Client: The target is 3-methylmercaptopropionyl-CoA ligase from Alphaproteobacteria.

Target sequence: MYTLVITGGFNVYPKEIEDEIDAIPGVFESAVIGLPHKDFGEGVTAVVVRSKEAGVDEKTILAALDGRLAKFKLPKRVVFVDELPRNTMGKVQKNVLREHFADLYIPSARAS

Starting minibinder: SEEEEYKFMQRLFNLGIMVANIEDLDISEKERNKKINKLLKKAEKKDPKVFKEFIKRDLKRNGLL

The predicted pose of the binder on its target:
């Protein structure tokens, strides 16, 4: 029987991507989440807040990451919001983001 | 092959993101562990090689290997 580490530490996975995104000129902050995907598993998604008046887009962010992260770590999509949702302690509420973007990788057409 | 290794690493990393999603939820420790265990059992059945490597890295990260 294996013992899963229950005290945490899995934030290293999204954090690695977030740190690289946050270093890109024009990015104020980011949150990396997994969203439901029609293929297998979840789609890795970067939710980005741009710096004031910055014009950075998805293509530019993905290109910047391609030289800094192994290709298998790259987000499938980058989406933009005006701000990240936070609780009173300042923690980014990723569940709110996951709910907001739940259909990102799901075809707009019917599927049942 | 190089394509297969890429896909293996992608699935491995994605599993880490999925566990991190659960770890981040504002739920009790008991509910969090239940959700993670359910996810890992699915991973073991569907992708045992990725599962074994994921567990190995988790143990190493925690100094158990």

All structures and binding outcomes here are computed predictions, not measurements. What does Ala20Trp + Arg61Met do to the binder?

Consultant: Predicted affinity falls sharply. Ala20, in helix 1, rests against target Phe10 and Pro14, while Arg61 in helix 3 only grazes the target. The variant has no reliable docked position. Tryptophan may overfill alanine's space, though the replacements aren't separated.

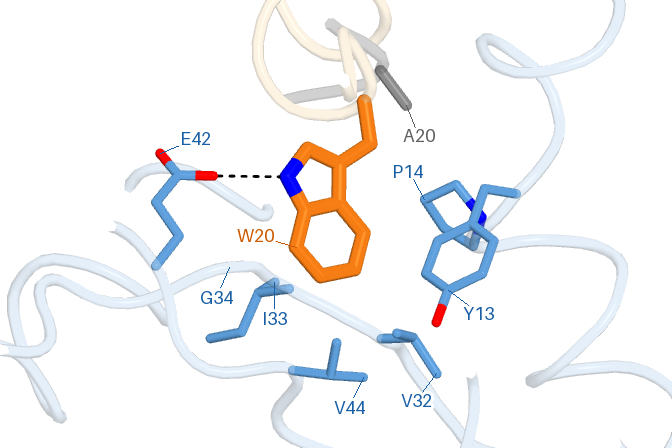
Ala20Trp near target Tyr13, Pro14 and Val32, with the old side chain gray, the new one orange and target residues blue. The close-ups each come from a single predicted structure, whose polar contacts are dashed; the description keeps to bonds found in a majority of the models.

Client: What about Gly16Met?

Consultant: Predicted affinity is much higher, making this the current lead. Gly16 in helix 1 hardly reaches target Phe10 and Tyr13, whereas methionine lies against Tyr13. Binder Asn14 also gains a hydrogen bond to the backbone of target Val44, so the helix may be seated differently.

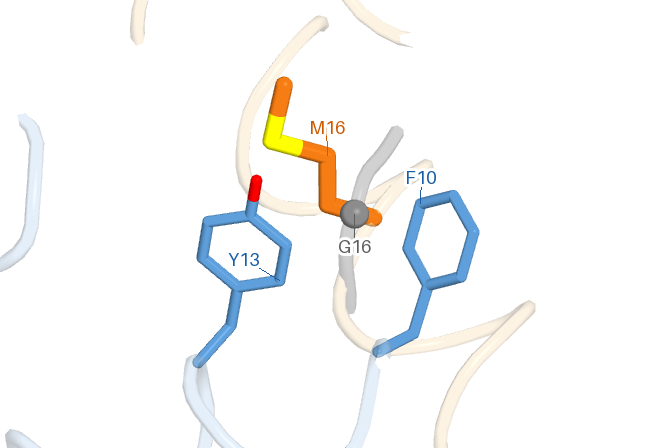
Gly16Met beside target Phe10 and Tyr13.

Client: And Asn14Phe + Asn21Asp?

Consultant: Predicted affinity rises, and both carry forward. In helix 1, Phe14 gives up the Val44 hydrogen bond but spreads across target Gly34, Phe40, Gly41, Gly43 and Val44, where glycines leave room for a ring. Asp21 keeps a hydrogen bond to the Gly34 backbone and adds a salt bridge with target Arg98. Either could account for the gain.

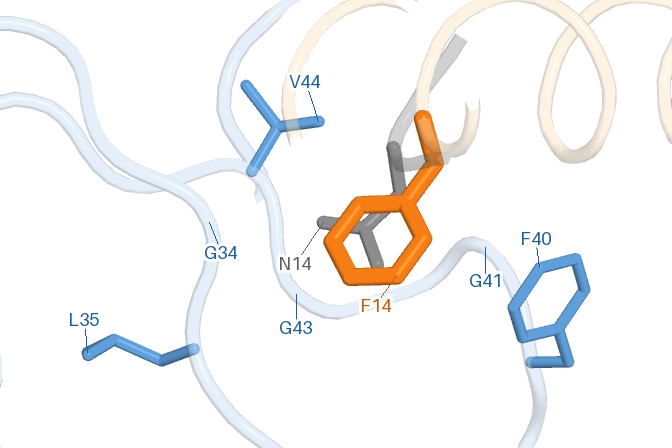
Asn14Phe among target Gly34, Phe40, Gly41, Gly43 and Val44.

Client: How does Tyr6Glu + Met16Pro + Ala20Asp + Asn62Arg fare?

Consultant: It is far less likely to bind, by the model. Glu6 largely loses tyrosine's packing on target Lys71 and Phe72. Asp20 bonds to the backbone of target Asn11 but leaves Pro14, and Arg62 trades target Thr7 for Val5 and Ile6. Pro16 keeps methionine's contacts, yet proline could distort helix 1.

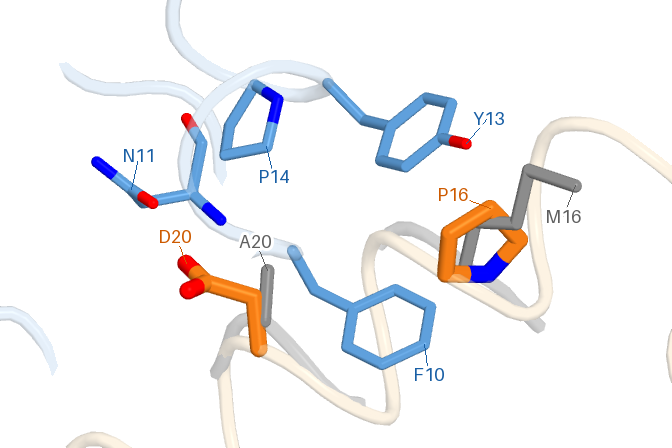
Ala20Asp and Met16Pro near target Phe10, Asn11, Tyr13 and Pro14.

Client: Tyr6Phe + Val19Ala + Asp58Lys + Leu64Met?

Consultant: Predicted affinity is about level, so the current lead stays. Phe6 still covers target Lys71 and Phe72, suggesting the hydroxyl is dispensable, and Ala19 still meets target Phe10. Lys58 in helix 3 adds a bond to the backbone of target Gly8, while Met64 in the tail loses leucine's contact with target Val5.

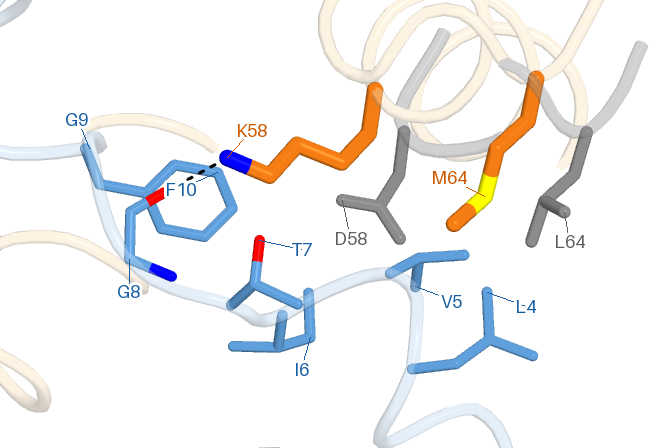
Asp58Lys and Leu64Met along target Leu4 through Phe10.

Client: What happens with Met9Gln + Glu23Leu?

Consultant: Predicted affinity hardly moves. Both sit in helix 1. Gln9 lies on target Phe72 as methionine does. Leu23 forfeits glutamate's hydrogen bonds to the backbone of target Gly8, Gly9 and Phe10 but stays against Phe10, where hydrophobic contact may compensate.

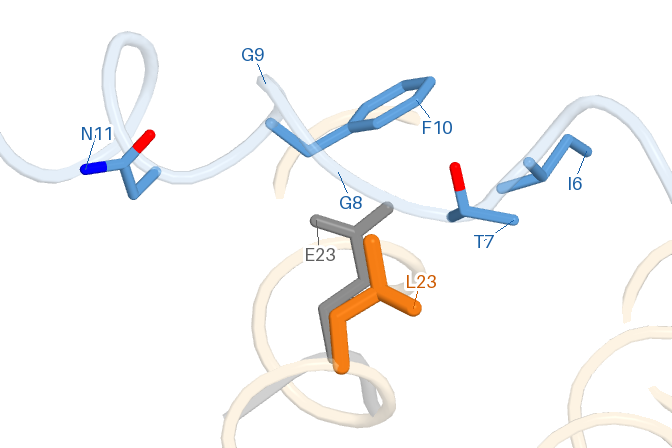
Glu23Leu beside target Gly8, Gly9 and Phe10.

Client: And Asn37Leu + Asp58Ile?

Consultant: Predicted affinity is far lower. In the current lead, Asn37 in helix 2 skims target Tyr2 and Leu4, and Asp58 touches target Ile6. The variant cannot be placed with confidence, and those modest contacts don't explain why.

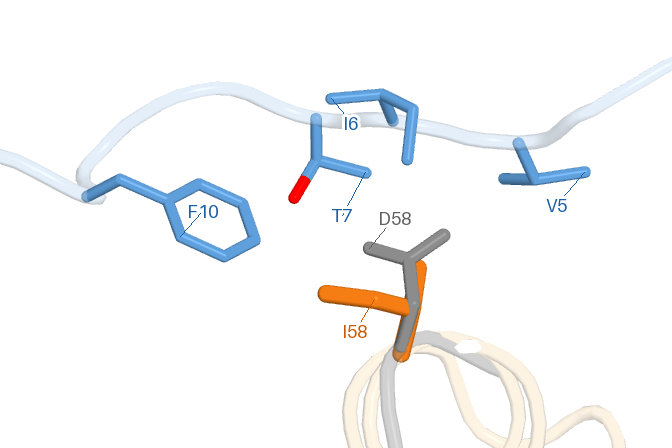
Asp58Ile, overlaid on the earlier design's pose, near target Val5, Ile6, Thr7 and Phe10.

Client: What about Glu44Val?

Consultant: Predicted affinity is essentially unchanged. Glu44 in helix 2 only brushes target Tyr2, and valine makes no lasting contact, so the position probably contributes little.

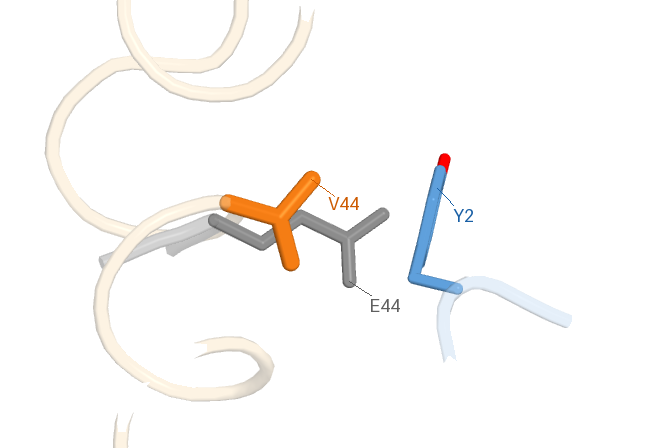
Glu44Val near target Tyr2.

Client: Met16Gly + Lys42Leu + Lys46Glu + Leu64Met?

Consultant: Predicted affinity is higher, and this becomes the current lead. Gly16 surrenders the packing on target Phe10 and Tyr13, so methionine is apparently unnecessary in this setting. In helix 2, Glu46 newly meets target Phe40, while position 42 stays off the interface. Met64 lets go of target Val5, and binder Arg11 gains a bond to the Phe40 backbone. No single replacement can be credited.

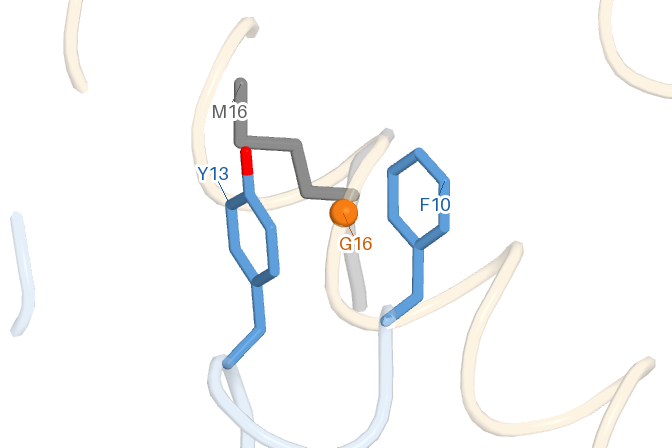
Met16Gly beside target Phe10 and Tyr13.

Client: How about Asp24Pro + Lys41Glu?

Consultant: Predicted affinity drops steeply. Asp24, ending helix 1, holds target Lys91 through a backbone hydrogen bond and a salt bridge; uncharged proline keeps neither. Glu41 in helix 2 also loses lysine's packing on target Tyr2. Either loss could matter.

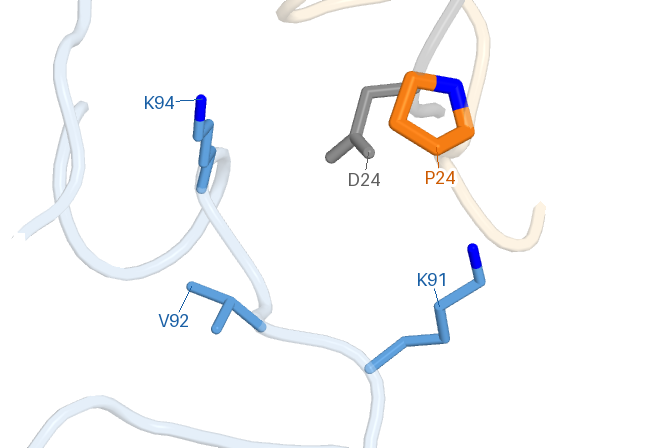
Asp24Pro near target Lys91, Val92 and Lys94.

Client: Lys7Ser + Asp21Glu + Glu23Asn + Ile55Leu?

Consultant: By the model, this variant is much less likely to bind. Ser7 in helix 1 loses lysine's salt bridge with target Glu42. The shorter Asn23 drops the bonds to target Gly8 and Phe10 and, unlike leucine, scarcely touches Phe10. These seem the likelier causes, since Glu21 preserves aspartate's interactions and position 55 in helix 3 is peripheral.

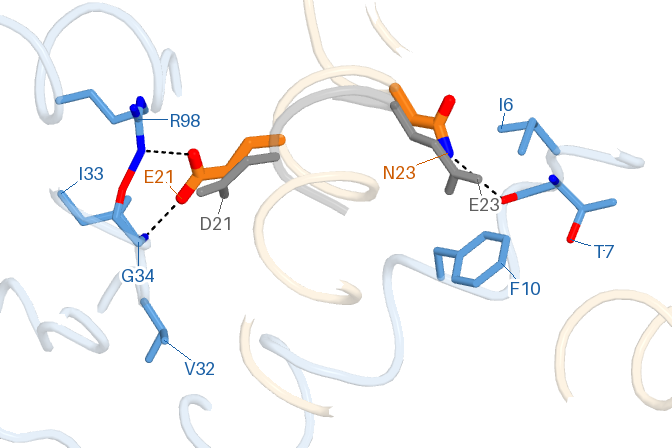
Asp21Glu and Glu23Asn with target Phe10, Ile33, Gly34 and Arg98.

Client: What does Met9Glu + Arg11Gln + Phe14Asn + Ala20Asp do?

Consultant: Predicted affinity is much lower. Along helix 1, Gln11 and Asn14 both lose target Phe40, although Asn14 bonds to the Gly41 backbone. Glu9 remains on target Phe72, and Asp20 again bonds to target Asn11. Both put charge against hydrophobic surfaces, which may add to the cost.

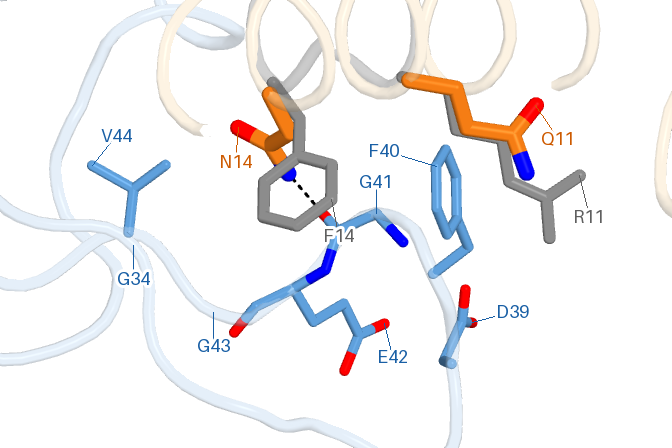
Phe14Asn and Arg11Gln near target Phe40, Gly41 and Val44.

Client: And Arg11Gln alone?

Consultant: Predicted affinity falls. Glutamine keeps arginine's packing and backbone hydrogen bond at target Phe40, so the contacts don't explain it. Positive charge may suit the vicinity of target Asp39 and Glu42.

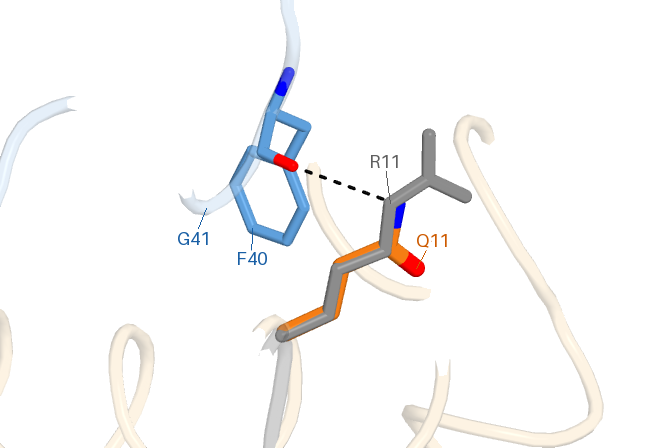
Arg11Gln beside target Phe40 and Gly41.

Client: Leu25Tyr + Phe51Ile?

Consultant: There is a large fall in predicted affinity. Tyr25, in the loop after helix 1, keeps leucine's contact with target Asn95 and adds a hydrogen bond to Arg98. Neither residue at position 51 in helix 3 holds the target steadily. Losing that ring might disturb the binder's own packing, but the cause is unresolved.

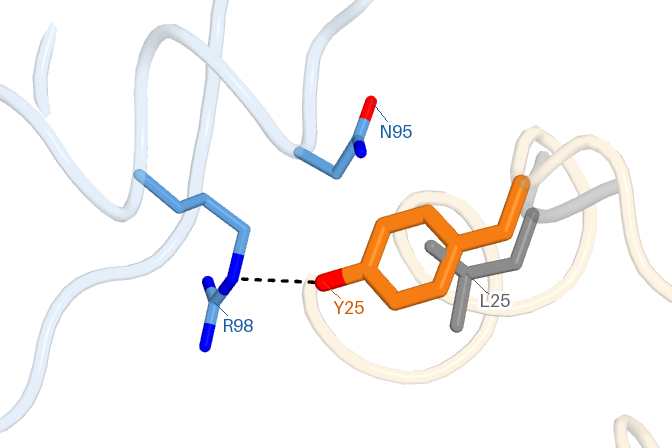
Leu25Tyr beside target Asn95 and Arg98.

Client: What about Ala20Phe?

Consultant: The variant is far less likely to bind, by the model. Alanine's fit against target Phe10 and Pro14 gives way to no dependable pose. This isolated replacement, alongside the tryptophan and aspartate variants, suggests a tight site suited to a small, nonpolar side chain.

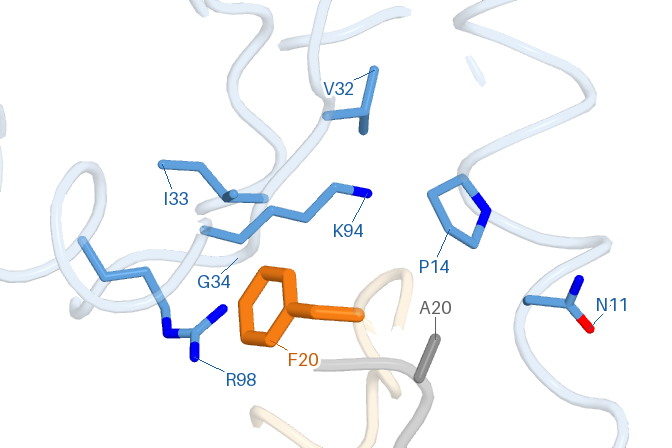
Ala20Phe, overlaid on the earlier design's pose, near target Asn11, Pro14, Val32 and Ile33.

Client: And Phe14Met + Phe51Met?

Consultant: Predicted affinity falls a long way. Met14 covers the same target patch as phenylalanine, plus Gly34, though binder Arg11 loses its bond to target Phe40. Met51 stays clear of the target. A flat ring may fit better at 14, or Phe51 may support the fold; this pair can't distinguish them.

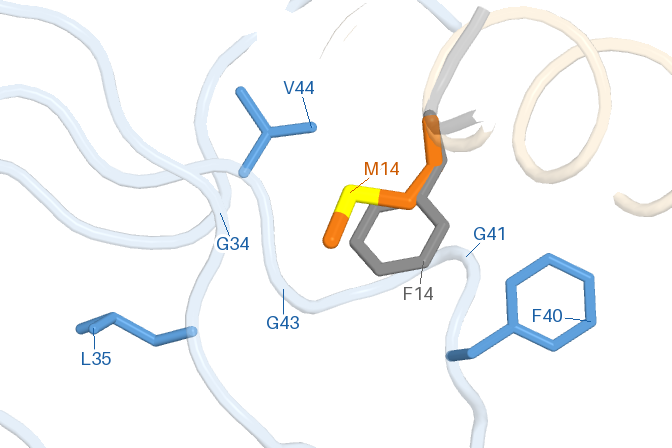
Phe14Met among target Gly34, Phe40, Gly41, Gly43 and Val44.

Client: Which design comes out best overall?

Consultant: The one carrying Asn14Phe + Asn21Asp + Lys42Leu + Lys46Glu + Leu64Met, with glycine restored at 16. Its interface is confidently modelled, and its predicted affinity is far higher than the starting design's.

Its sequence: SEEEEYKFMQRLFFLGIMVADIEDLDISEKERNKKINKLLKLAEKEDPKVFKEFIKRDLKRNGML

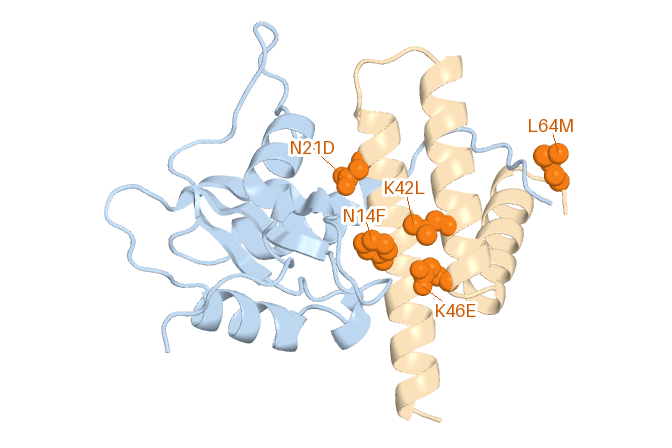
The final complex, with the target pale blue, the binder pale orange and side chains that differ from the start as orange spheres.

Client: So what does this target want from a binder?

Consultant: The predictions favor an interface carried by helix 1. Its hydrophobic face puts an aromatic ring at 6 against target Lys71 and Phe72, Phe14 on the glycine-rich patch around target Phe40, and a small Ala20 against target Phe10 and Pro14. Binder Phe13 and Ile17 pack around target Tyr13, though neither is varied.

Around that face, they favor arginine at 11 and, on evidence from combined replacements, complementary charges: Lys7 for target Glu42, Asp21 for target Arg98 and Asp24 for target Lys91. Position 23 accepts glutamate or leucine against target Phe10, and 44 tolerates valine.

The clearest thing to avoid is bulk at 20. Aspartate there, proline in helix 1 and replacing Phe51 also accompany large predicted losses, though always alongside other changes.